Researcher: The target is a DUF192 domain-containing protein from Bacillales, and its sequence is: MEISLPFEIKVADSYWARLKGLLFYKKPFTDEGLLITRCKSVHMFFMRFPIDVVFLDHSNKVVRAIPNLKPWKVVPPIPNADSALELPIGTIVKNHITEGDTIKL
The binder is a 74-residue minibinder, which starts as: QAFFFLQVLEQLSEDELEELIEIAEEASPNARSARRFKRLFKRAYRRGNPYRMFEIVVEFSRALNNGEPFELDD

A model of the two together, with the target as the first chain:
């Protein structure tokens, strides 16, 4: 199924933006997400809050959906992932995001 | 992802270092773990040793996730 999210998705495609991701964010997301391009894995080192993470292939098809990824967790490289979509906690459940869905970006 | 995090550690300003230490202190289960992290992490930073900084972060994360004491030698 194709899913449209009800908020803006910012793109982190520069070297520095991809490196830092959400590092140093002081407050949880509420009405935006972050797409980190060319990304197969995430770490939550020094994060202050949990997030939802969705890994997408090159066609924006969901290959893994991880709700409530807590600070200090690591997700090892996901096969076939091309990008990582970092979302406000609860987004995966609210929008019924599952593997095989396509995210409209 | 691990290699990208090393680059973040290599490029930390002193202000960024203090913010990361504050975050780790907030995450620490007790004052002893917080003081140990701060001491080790600051020392590795002053010595310009991002590999040691990364080792400290990985062990801190492991100890937190497993509910174990954060213990790492100088």
């Amino acid at each position: 199924m194709e899913i449209s999210l009800p908020f803006e998705i910012k793109v982190a495609d520069s070297y520095w933006a991809r490196l830092k991701g959400l590092l140093f964010y002081k407050k949880p997301f509420t009405d935006e997400g972050l797409l980190i391009t060319r990304c197969k894995s995430v770490h939550m080192f020094f994060m202050r809050f949990p997030i939802d993470v969705v890994f997408l292939d090159h066609s924006n098809k969901v290959v893994r959906a991880i709700p409530n990824l807590k600070p200090w967790k690591v997700v090892p490289p996901i096969p076939n992932a091309d990008s990582a979509l970092e979302l406000p906690i609860g987004t995966i459940v609210k929008n019924h995001i599952t593997e095989g869905d396509t995210i409209k970006l | 992802q691990a290699f990208f995090f090393l680059q973040v550690l290599e490029q930390l300003s002193e202000d960024e270092l203090e913010e990361l230490i504050e975050i780790a202190e907030e995450a620490s289960p007790n004052a002893r773990s917080a003081r140990r992290f701060k001491r080790l992490f600051k020392r590795a930073y002053r010595r310009g040793n991002p590999y040691r900084m990364f080792e400290i972060v990985v062990e801190f994360s492991r100890a937190l996730n497993n509910g174990e004491p954060f213990e790492l030698d100088d």

Modeller: Everything I say about structure and binding is a structure prediction model's expectation, not a measurement, and real binding may differ.

Researcher: Does binding survive E16D/L20Q intact? Both residues sit on helix 2. Glu16 forms a salt bridge with the target's Lys20 and rests on its Phe24, while Leu20 lies against the target's Phe24 and Phe46.

Modeller: No, it is predicted to weaken by a large margin, so the starting design remains the incumbent. The model doesn't place either new side chain with confidence, so there are no new contacts to read. One plausible factor is that Gln20 puts a polar group where Leu20 met two phenylalanines, but the pair can't be separated.

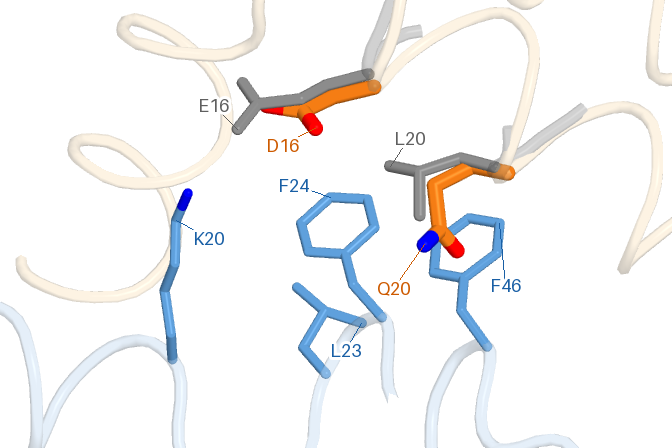
E16D/L20Q laid onto the earlier design's pose, with the old side chains gray, the new ones orange, and the target's Lys20, Leu23, Phe24 and Phe46 blue. Here and below, any dashes link polar atoms that lie close in one sampled model; the discussion ignores those that don't recur across predictions.

Researcher: Can I order E16P/A27V without worrying about losing binding? Glu16 has the contacts you know, and Ala27, further along helix 2, touches the target's Trp72.

Modeller: No, binding likely drops, and steeply, in the prediction. The incumbent stays. Pro16 still touches Phe24 and Val27 still touches Trp72, but the salt bridge to Lys20 is gone, as is the contact between the binder's Phe41 and the target's Phe46. Proline has no charge to offer Lys20, which may be part of the cost.

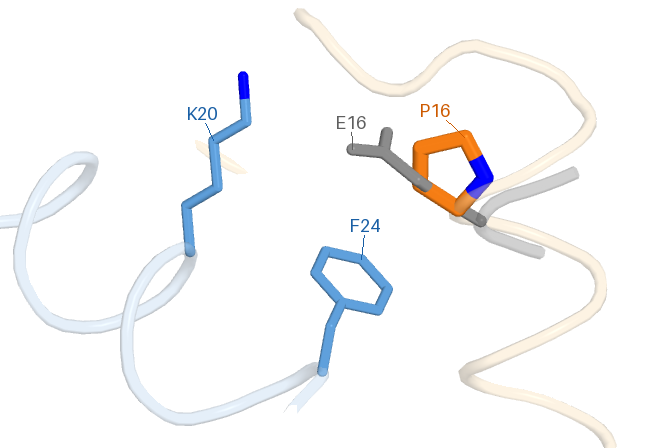
E16P beside the target's Lys20 and Phe24.

Researcher: Is this binder a worse binder after Q1H/V57F than the incumbent is? Gln1, in the loop before helix 1, only grazes the target's Cys39, Ser41 and His43. Val57, on helix 4, packs against Phe45 and Phe46.

Modeller: Yes, it is predicted to bind far worse, and the incumbent holds. Neither new side chain gets a confident placement. Phenylalanine is much bulkier than valine, so crowding at position 57 is a reasonable guess, though only a guess.

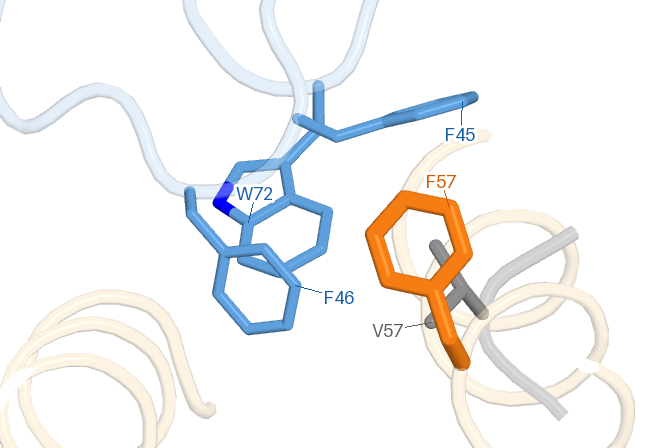
V57F near the target's Phe45, Phe46 and Trp72.

Researcher: Suppose someone swapped in Q7P/I23V. Would that be an upgrade for binding? Gln7, on helix 1, hydrogen-bonds to the target's Tyr15 and lies against it. Ile23, on helix 2, covers Phe46 and Arg48.

Modeller: Yes, a predicted upgrade, and a clear one. This mutant becomes the incumbent, carrying Pro7 and Val23. Pro7 gives up the hydrogen bond but now meets the target's Trp16 and Leu19, and Val23 keeps both of its predecessor's contacts. A nonpolar side chain may suit Trp16 and Leu19 better than glutamine does, but the two mutations arrive together.

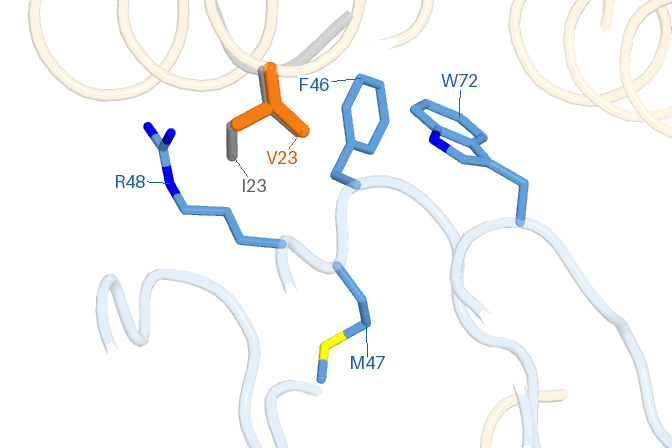
I23V near the target's Phe46, Met47, Arg48 and Trp72.

Researcher: Assume F41I/V57M were introduced. Is binding to the target predicted to drop? Phe41, on helix 3, stacks against Phe46, and Val57 touches Phe45 and Phe46.

Modeller: Yes, predicted to drop a long way, so the incumbent is unchanged. Met57 keeps both phenylalanine contacts, but Ile41 has no steady contact with the target. The binder's Phe5 also loses Phe45, and its Ala24 loses Trp72. Isoleucine lacks the aromatic ring that Phe41 offers Phe46, which may contribute.

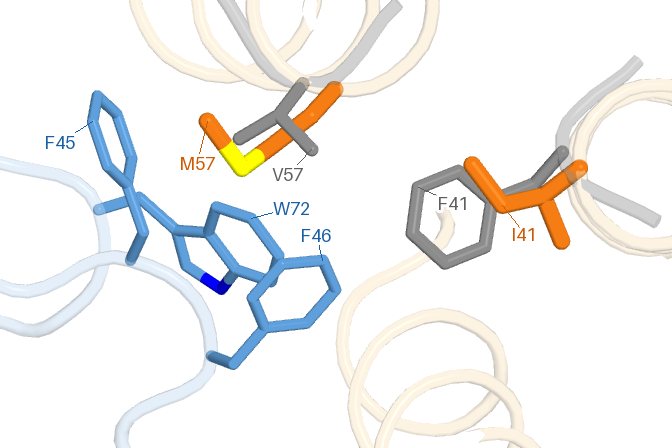
F41I/V57M around the target's Phe45, Phe46 and Trp72.

Researcher: Will F5Q/E16H let the binder engage the target more strongly? Phe5, on helix 1, covers the target's His43, Phe45 and Phe46. Glu16 lies on Phe24.

Modeller: No, less strongly, by a plain margin in the prediction, and the incumbent stays. Gln5 holds no steady contact, while His16 still touches Phe24. There are gains elsewhere: the binder's Ala2 reaches the target's Arg18 and Ile36, and Phe4 makes a backbone hydrogen bond to His43. They don't appear to make up for the lost aromatic side chain at position 5.

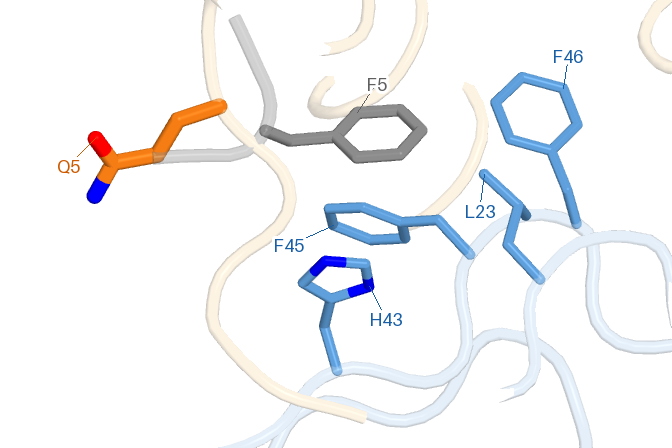
F5Q near the target's Leu23, His43, Phe45 and Phe46.

Researcher: Does binding survive F4E/Q11H intact? Both are on helix 1. Phe4 makes only slight contact with the target's Leu19, and Gln11 lies against Trp16.

Modeller: Yes, and it is predicted to improve clearly. The new incumbent adds Glu4 and His11 to Pro7 and Val23. Glu4 has the same slight contact with Leu19, and His11 stays on Trp16. The contacts hardly change, so they don't explain the gain or say which mutation brings it.

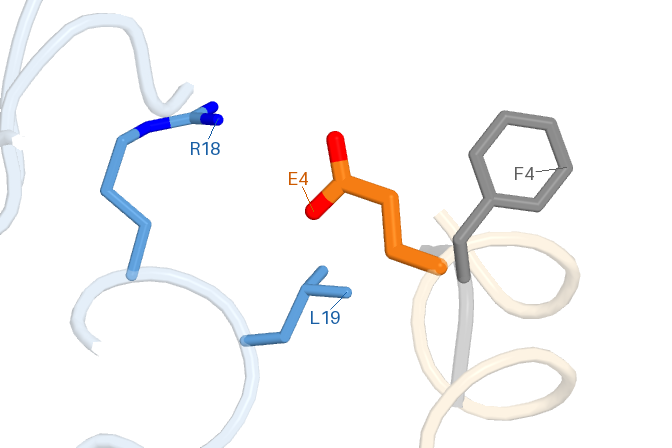
F4E beside the target's Arg18 and Leu19.

Researcher: Can I order F37D/F54K without worrying about losing binding? Phe37, on helix 3, packs against Phe46. Phe54, on helix 4, just reaches Phe45.

Modeller: No, binding likely drops sharply, according to the model, and the incumbent stands. Neither Asp37 nor Lys54 keeps a steady contact. Pro7 also loses Trp16, while the binder's Phe3 picks up the target's Val74. A charged aspartate is a poor match for Phe46, which probably hurts.

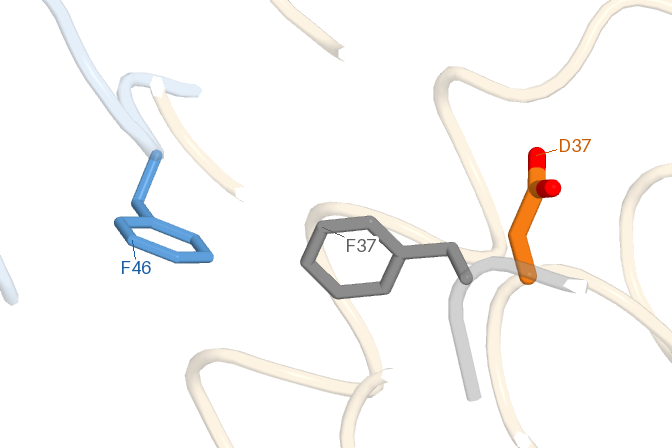
F37D facing the target's Phe46.

Researcher: Is this binder a worse binder after E26M/F60M than the incumbent is? Glu26, on helix 2, has a salt bridge with the target's Arg48, and Phe60, on helix 4, packs against Trp72.

Modeller: No, it is predicted to bind about the same, so there is no reason to replace the incumbent. Met26 loses the salt bridge and only brushes Arg48, while Met60 stays on Trp72. Methionine is large and nonpolar, which may be why it can stand in for Phe60.

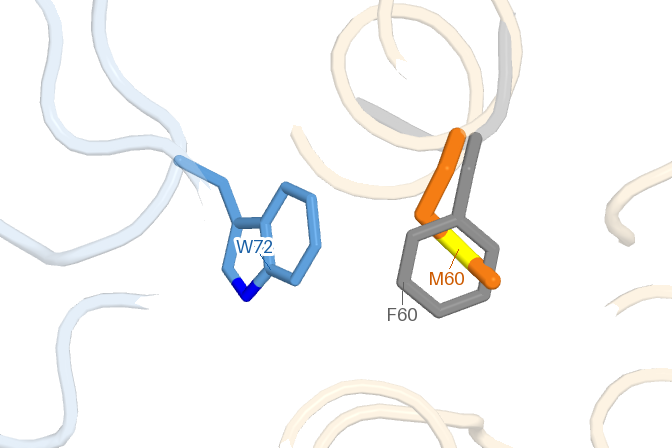
F60M against the target's Trp72.

Researcher: Suppose someone swapped in F5V/P7Y. Would that be an upgrade for binding? Phe5 covers His43, Phe45 and Phe46, and Pro7 touches Tyr15, Trp16 and Leu19.

Modeller: No, a large predicted downgrade, and the incumbent is kept. Val5 reaches only His43, and Tyr7 has no steady contact. Phe41 loses Phe46 as well. Glu4 gains Tyr15 and Val8 gains Trp16, without rescuing the mutant. Valine is probably too small to cover what Phe5 covers.

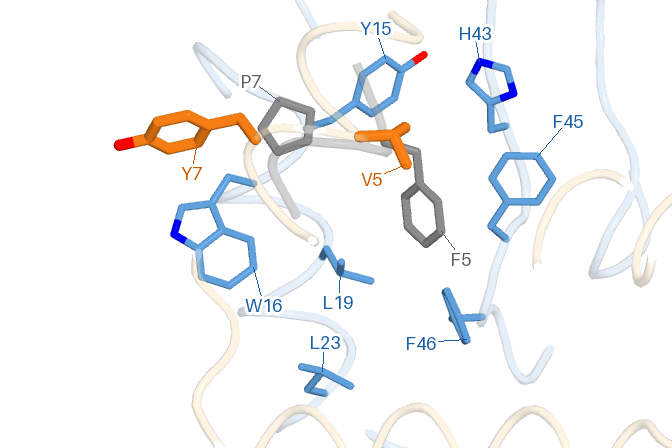
F5V/P7Y among the target's Tyr15, Trp16, Leu19, Leu23, His43, Phe45 and Phe46.

Researcher: Assume L20M/E22Q were introduced. Is binding to the target predicted to drop? Leu20 touches Leu23, Phe24 and Phe46, and Glu22, also on helix 2, lies at the edge of Arg48.

Modeller: No, it's predicted to stay level, and the incumbent isn't displaced. Met20 keeps Phe24 and Phe46 but not Leu23, and Gln22 stays at the edge of Arg48. Methionine is nonpolar like leucine, which fits the small effect.

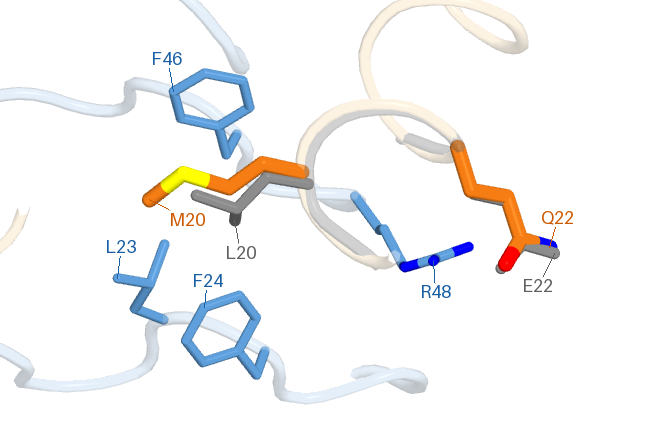
L20M/E22Q near the target's Leu23, Phe24, Phe46 and Arg48.

Researcher: Will E4K/V58I let the binder engage the target more strongly? Glu4 grazes Leu19, and Val58, on helix 4, grazes Phe45.

Modeller: No, about as strongly, by the prediction, so the incumbent remains. Lys4 packs on Leu19 but brings its positive charge close to the target's Arg18. Ile58 makes fuller contact with Phe45, and Pro7 loses Tyr15. Repulsion at Arg18 may offset the added contact.

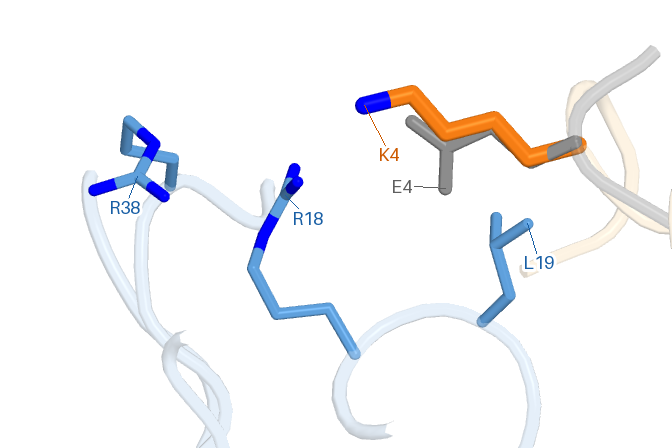
E4K near the target's Arg18, Leu19 and Arg38.

Researcher: Does binding survive F5Y/N65Q intact? Phe5 has its three contacts, and Asn65, on helix 4, hydrogen-bonds to the backbone of Trp72 and packs against the target's Lys73.

Modeller: No, it is predicted to weaken plainly, and the incumbent stays. Tyr5 keeps all three contacts. Gln65 still touches Lys73 but loses the hydrogen bond to Trp72's backbone. That loss is the visible difference, though tyrosine's added hydroxyl could matter too.

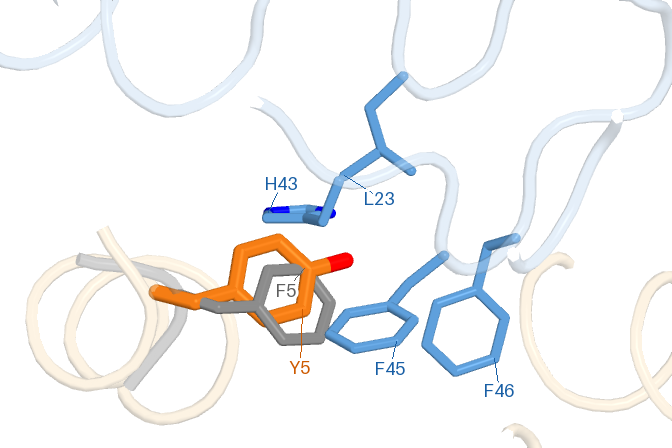
F5Y among the target's Leu23, His43, Phe45 and Phe46.

Researcher: Can I order E16V/N65D without worrying about losing binding? Glu16 pairs with Lys20 and touches Phe24, and Asn65 has the contacts just described.

Modeller: No, binding likely falls far, in the model's view, and the incumbent holds. Val16 keeps Phe24 but not the salt bridge. Asp65 forms a new salt bridge with Lys73 but loses the hydrogen bond to Trp72's backbone, and Leu20 loses Phe24. The charge gained at one end evidently doesn't cover what the pair loses.

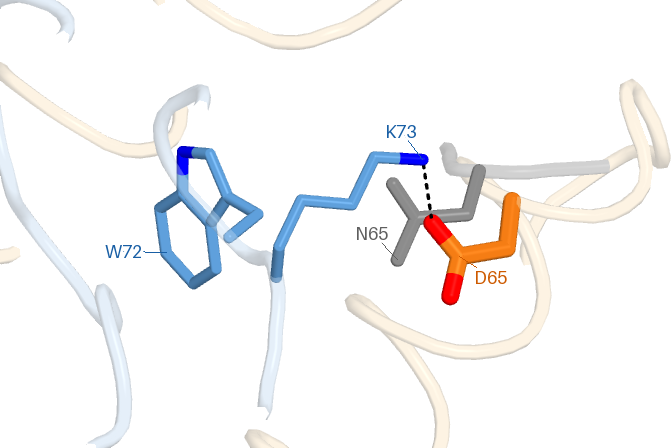
N65D near the target's Trp72 and Lys73.

Researcher: Is this binder a worse binder after E16I/A27P than the incumbent is? Glu16 is as before, and Ala27 sits on Trp72.

Modeller: Yes, it is predicted to bind far worse, so nothing is carried forward. Ile16 still touches Phe24 and Pro27 still touches Trp72, but the salt bridge to Lys20 goes, and the binder's Glu19 and Leu20 both lose Phe24. Proline tends to disturb a helix, which may be what unsettles helix 2.

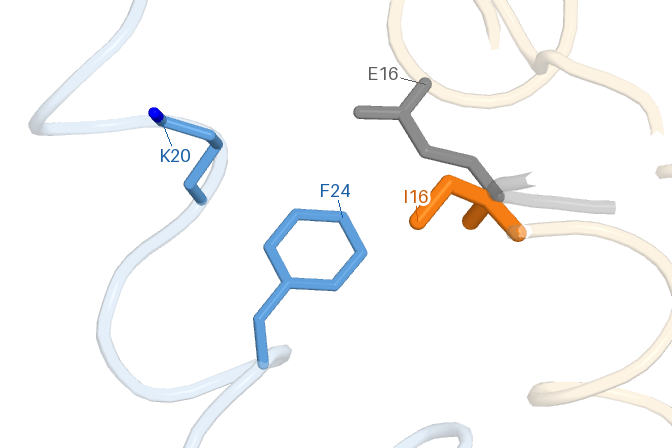
E16I beside the target's Lys20 and Phe24.

Researcher: Suppose someone swapped in P7L/V8D. Would that be an upgrade for binding? Pro7 touches Tyr15, Trp16 and Leu19, and Val8, its neighbour on helix 1, packs against Leu19.

Modeller: No, a plain downgrade in the prediction, and the incumbent stays. Leu7 finds no steady contact. Asp8 remains against Leu19, and Gln1 gains Ser41. A charged group against leucine is an unfavorable match, which may add to the loss of Pro7's contacts.

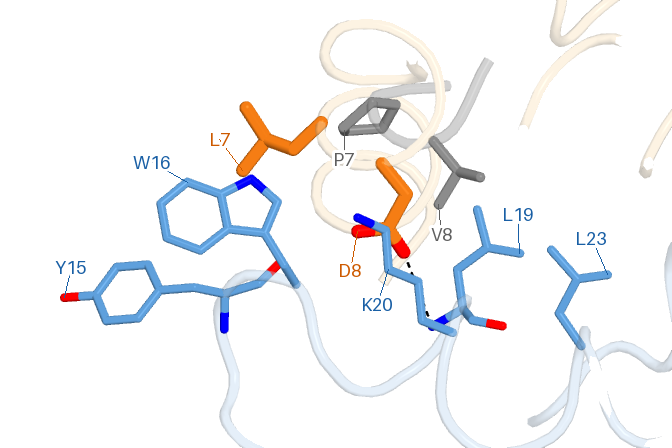
P7L/V8D near the target's Tyr15, Trp16, Leu19, Lys20 and Leu23.

Researcher: Assume F60Y/N65Y were introduced. Is binding to the target predicted to drop? Phe60 packs on Trp72, and Asn65 holds Trp72's backbone and touches Lys73.

Modeller: Yes, predicted to drop plainly, with the incumbent unchanged. Tyr60 stays on Trp72, and Tyr65 hydrogen-bonds to Lys73 while packing on it. However, the hydrogen bonds to Trp72's backbone from both Asn65 and Ser61 disappear, leaving Ser61 only packed against Trp72. Losing those two bonds is the likeliest cost.

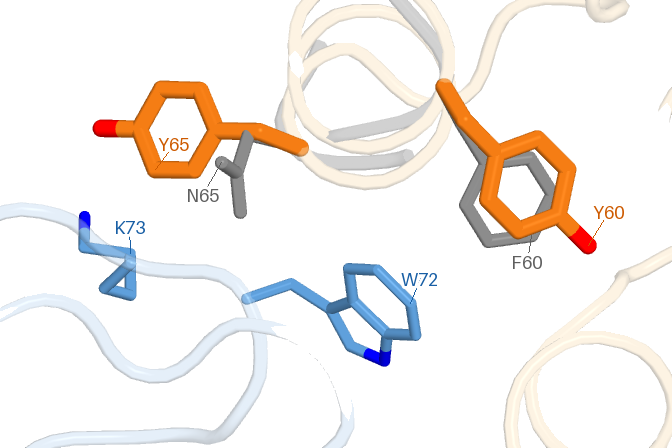
F60Y/N65Y around the target's Trp72 and Lys73.

Researcher: Will V23M/F41L let the binder engage the target more strongly? Val23 covers Phe46 and Arg48, and Phe41 stacks against Phe46.

Modeller: No, much less strongly, by the prediction, and the incumbent stands. Met23 adds Phe24 to its contacts, and Glu19 gains a salt bridge with the target's Lys26. But Leu41 has no steady contact, and Pro7 loses Tyr15 and Trp16. As with isoleucine, leucine has no ring to set against Phe46.

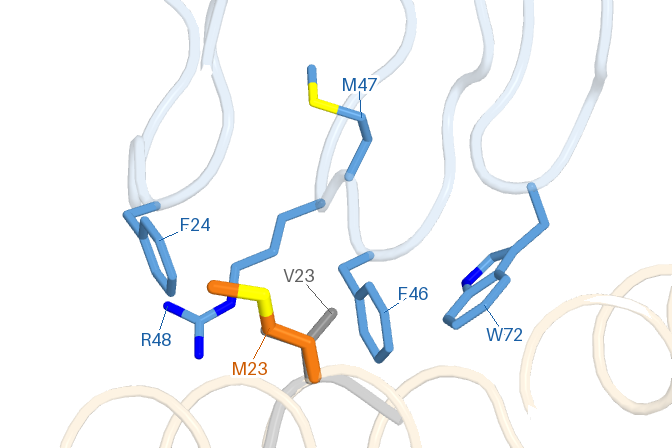
V23M near the target's Phe24, Phe46, Met47, Arg48 and Trp72.

Researcher: Does binding survive F5W/V8Y intact? Phe5 covers His43, Phe45 and Phe46, and Val8 packs against Leu19.

Modeller: No, it is predicted to weaken plainly, and the incumbent stays. Trp5 keeps the old contacts and adds Leu19 and a hydrogen bond to His43. Tyr8 reaches Trp16, Leu19, Leu23 and Phe24, and the binder's Phe54 gains Phe45. Yet Pro7 loses Trp16 and Leu19. The larger side chains may be crowding it out, but the contacts alone don't settle the matter.

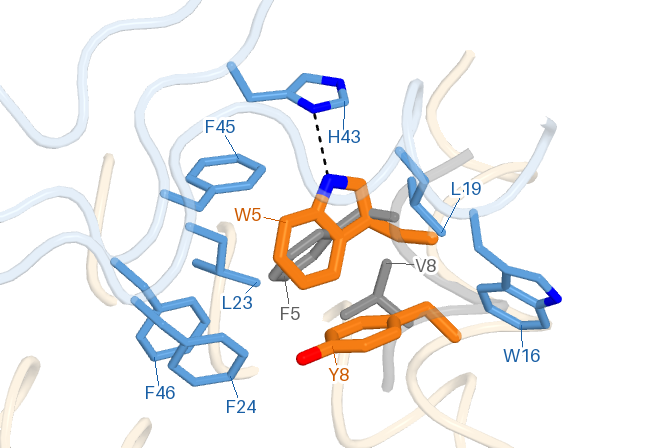
F5W/V8Y among the target's Trp16, Leu19, Leu23, Phe24, His43, Phe45 and Phe46.

Researcher: Which design comes out best overall?

Modeller: The incumbent that carries Q7P/I23V and F4E/Q11H, predicted to bind better than the start: QAFEFLPVLEHLSEDELEELIEVAEEASPNARSARRFKRLFKRAYRRGNPYRMFEIVVEFSRALNNGEPFELDD

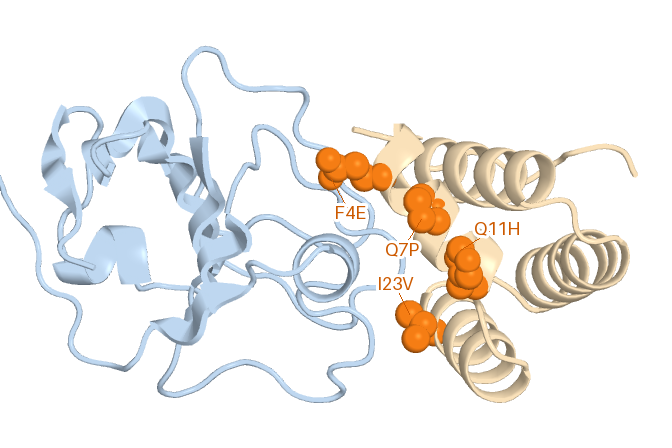
The whole complex, target pale blue and binder pale orange, with the changed side chains F4E, Q7P, Q11H and I23V as orange spheres.

Researcher: What does this target want from a binder, then?

Modeller: Above all, the predictions favor a nonpolar, well-fitted cover for the target's Phe24, Phe45 and Phe46. Phenylalanine looks best at binder positions 5, 37 and 41. Every replacement tried there sits in a weaker mutant, and at 41 both isoleucine and leucine lose Phe46. Position 20 wants a nonpolar side chain: methionine sits in a mutant that holds level, glutamine in one that falls far. Valine is favored at 23 and 57, where bulkier methionine or phenylalanine appears only in losing pairs.

Beside that patch, glutamate at 16 is the safest choice, reaching both Lys20 and Phe24; five replacements all come with losses. Around Trp16 and Leu19, proline at 7 and valine at 8 are favored. At Trp72, keep a small alanine at 27, a large nonpolar side chain at 60, and asparagine at 65 for its hydrogen bond to the backbone.

Some positions look forgiving. Position 4 takes glutamate or lysine, and the salt bridge from Glu26 to Arg48 seems dispensable.

What to avoid is polar or charged groups facing the phenylalanines, proline at 16 or 27, and extra bulk added just to collect contacts. Since every mutant changes two residues at once, each of these lessons about a single position remains an inference.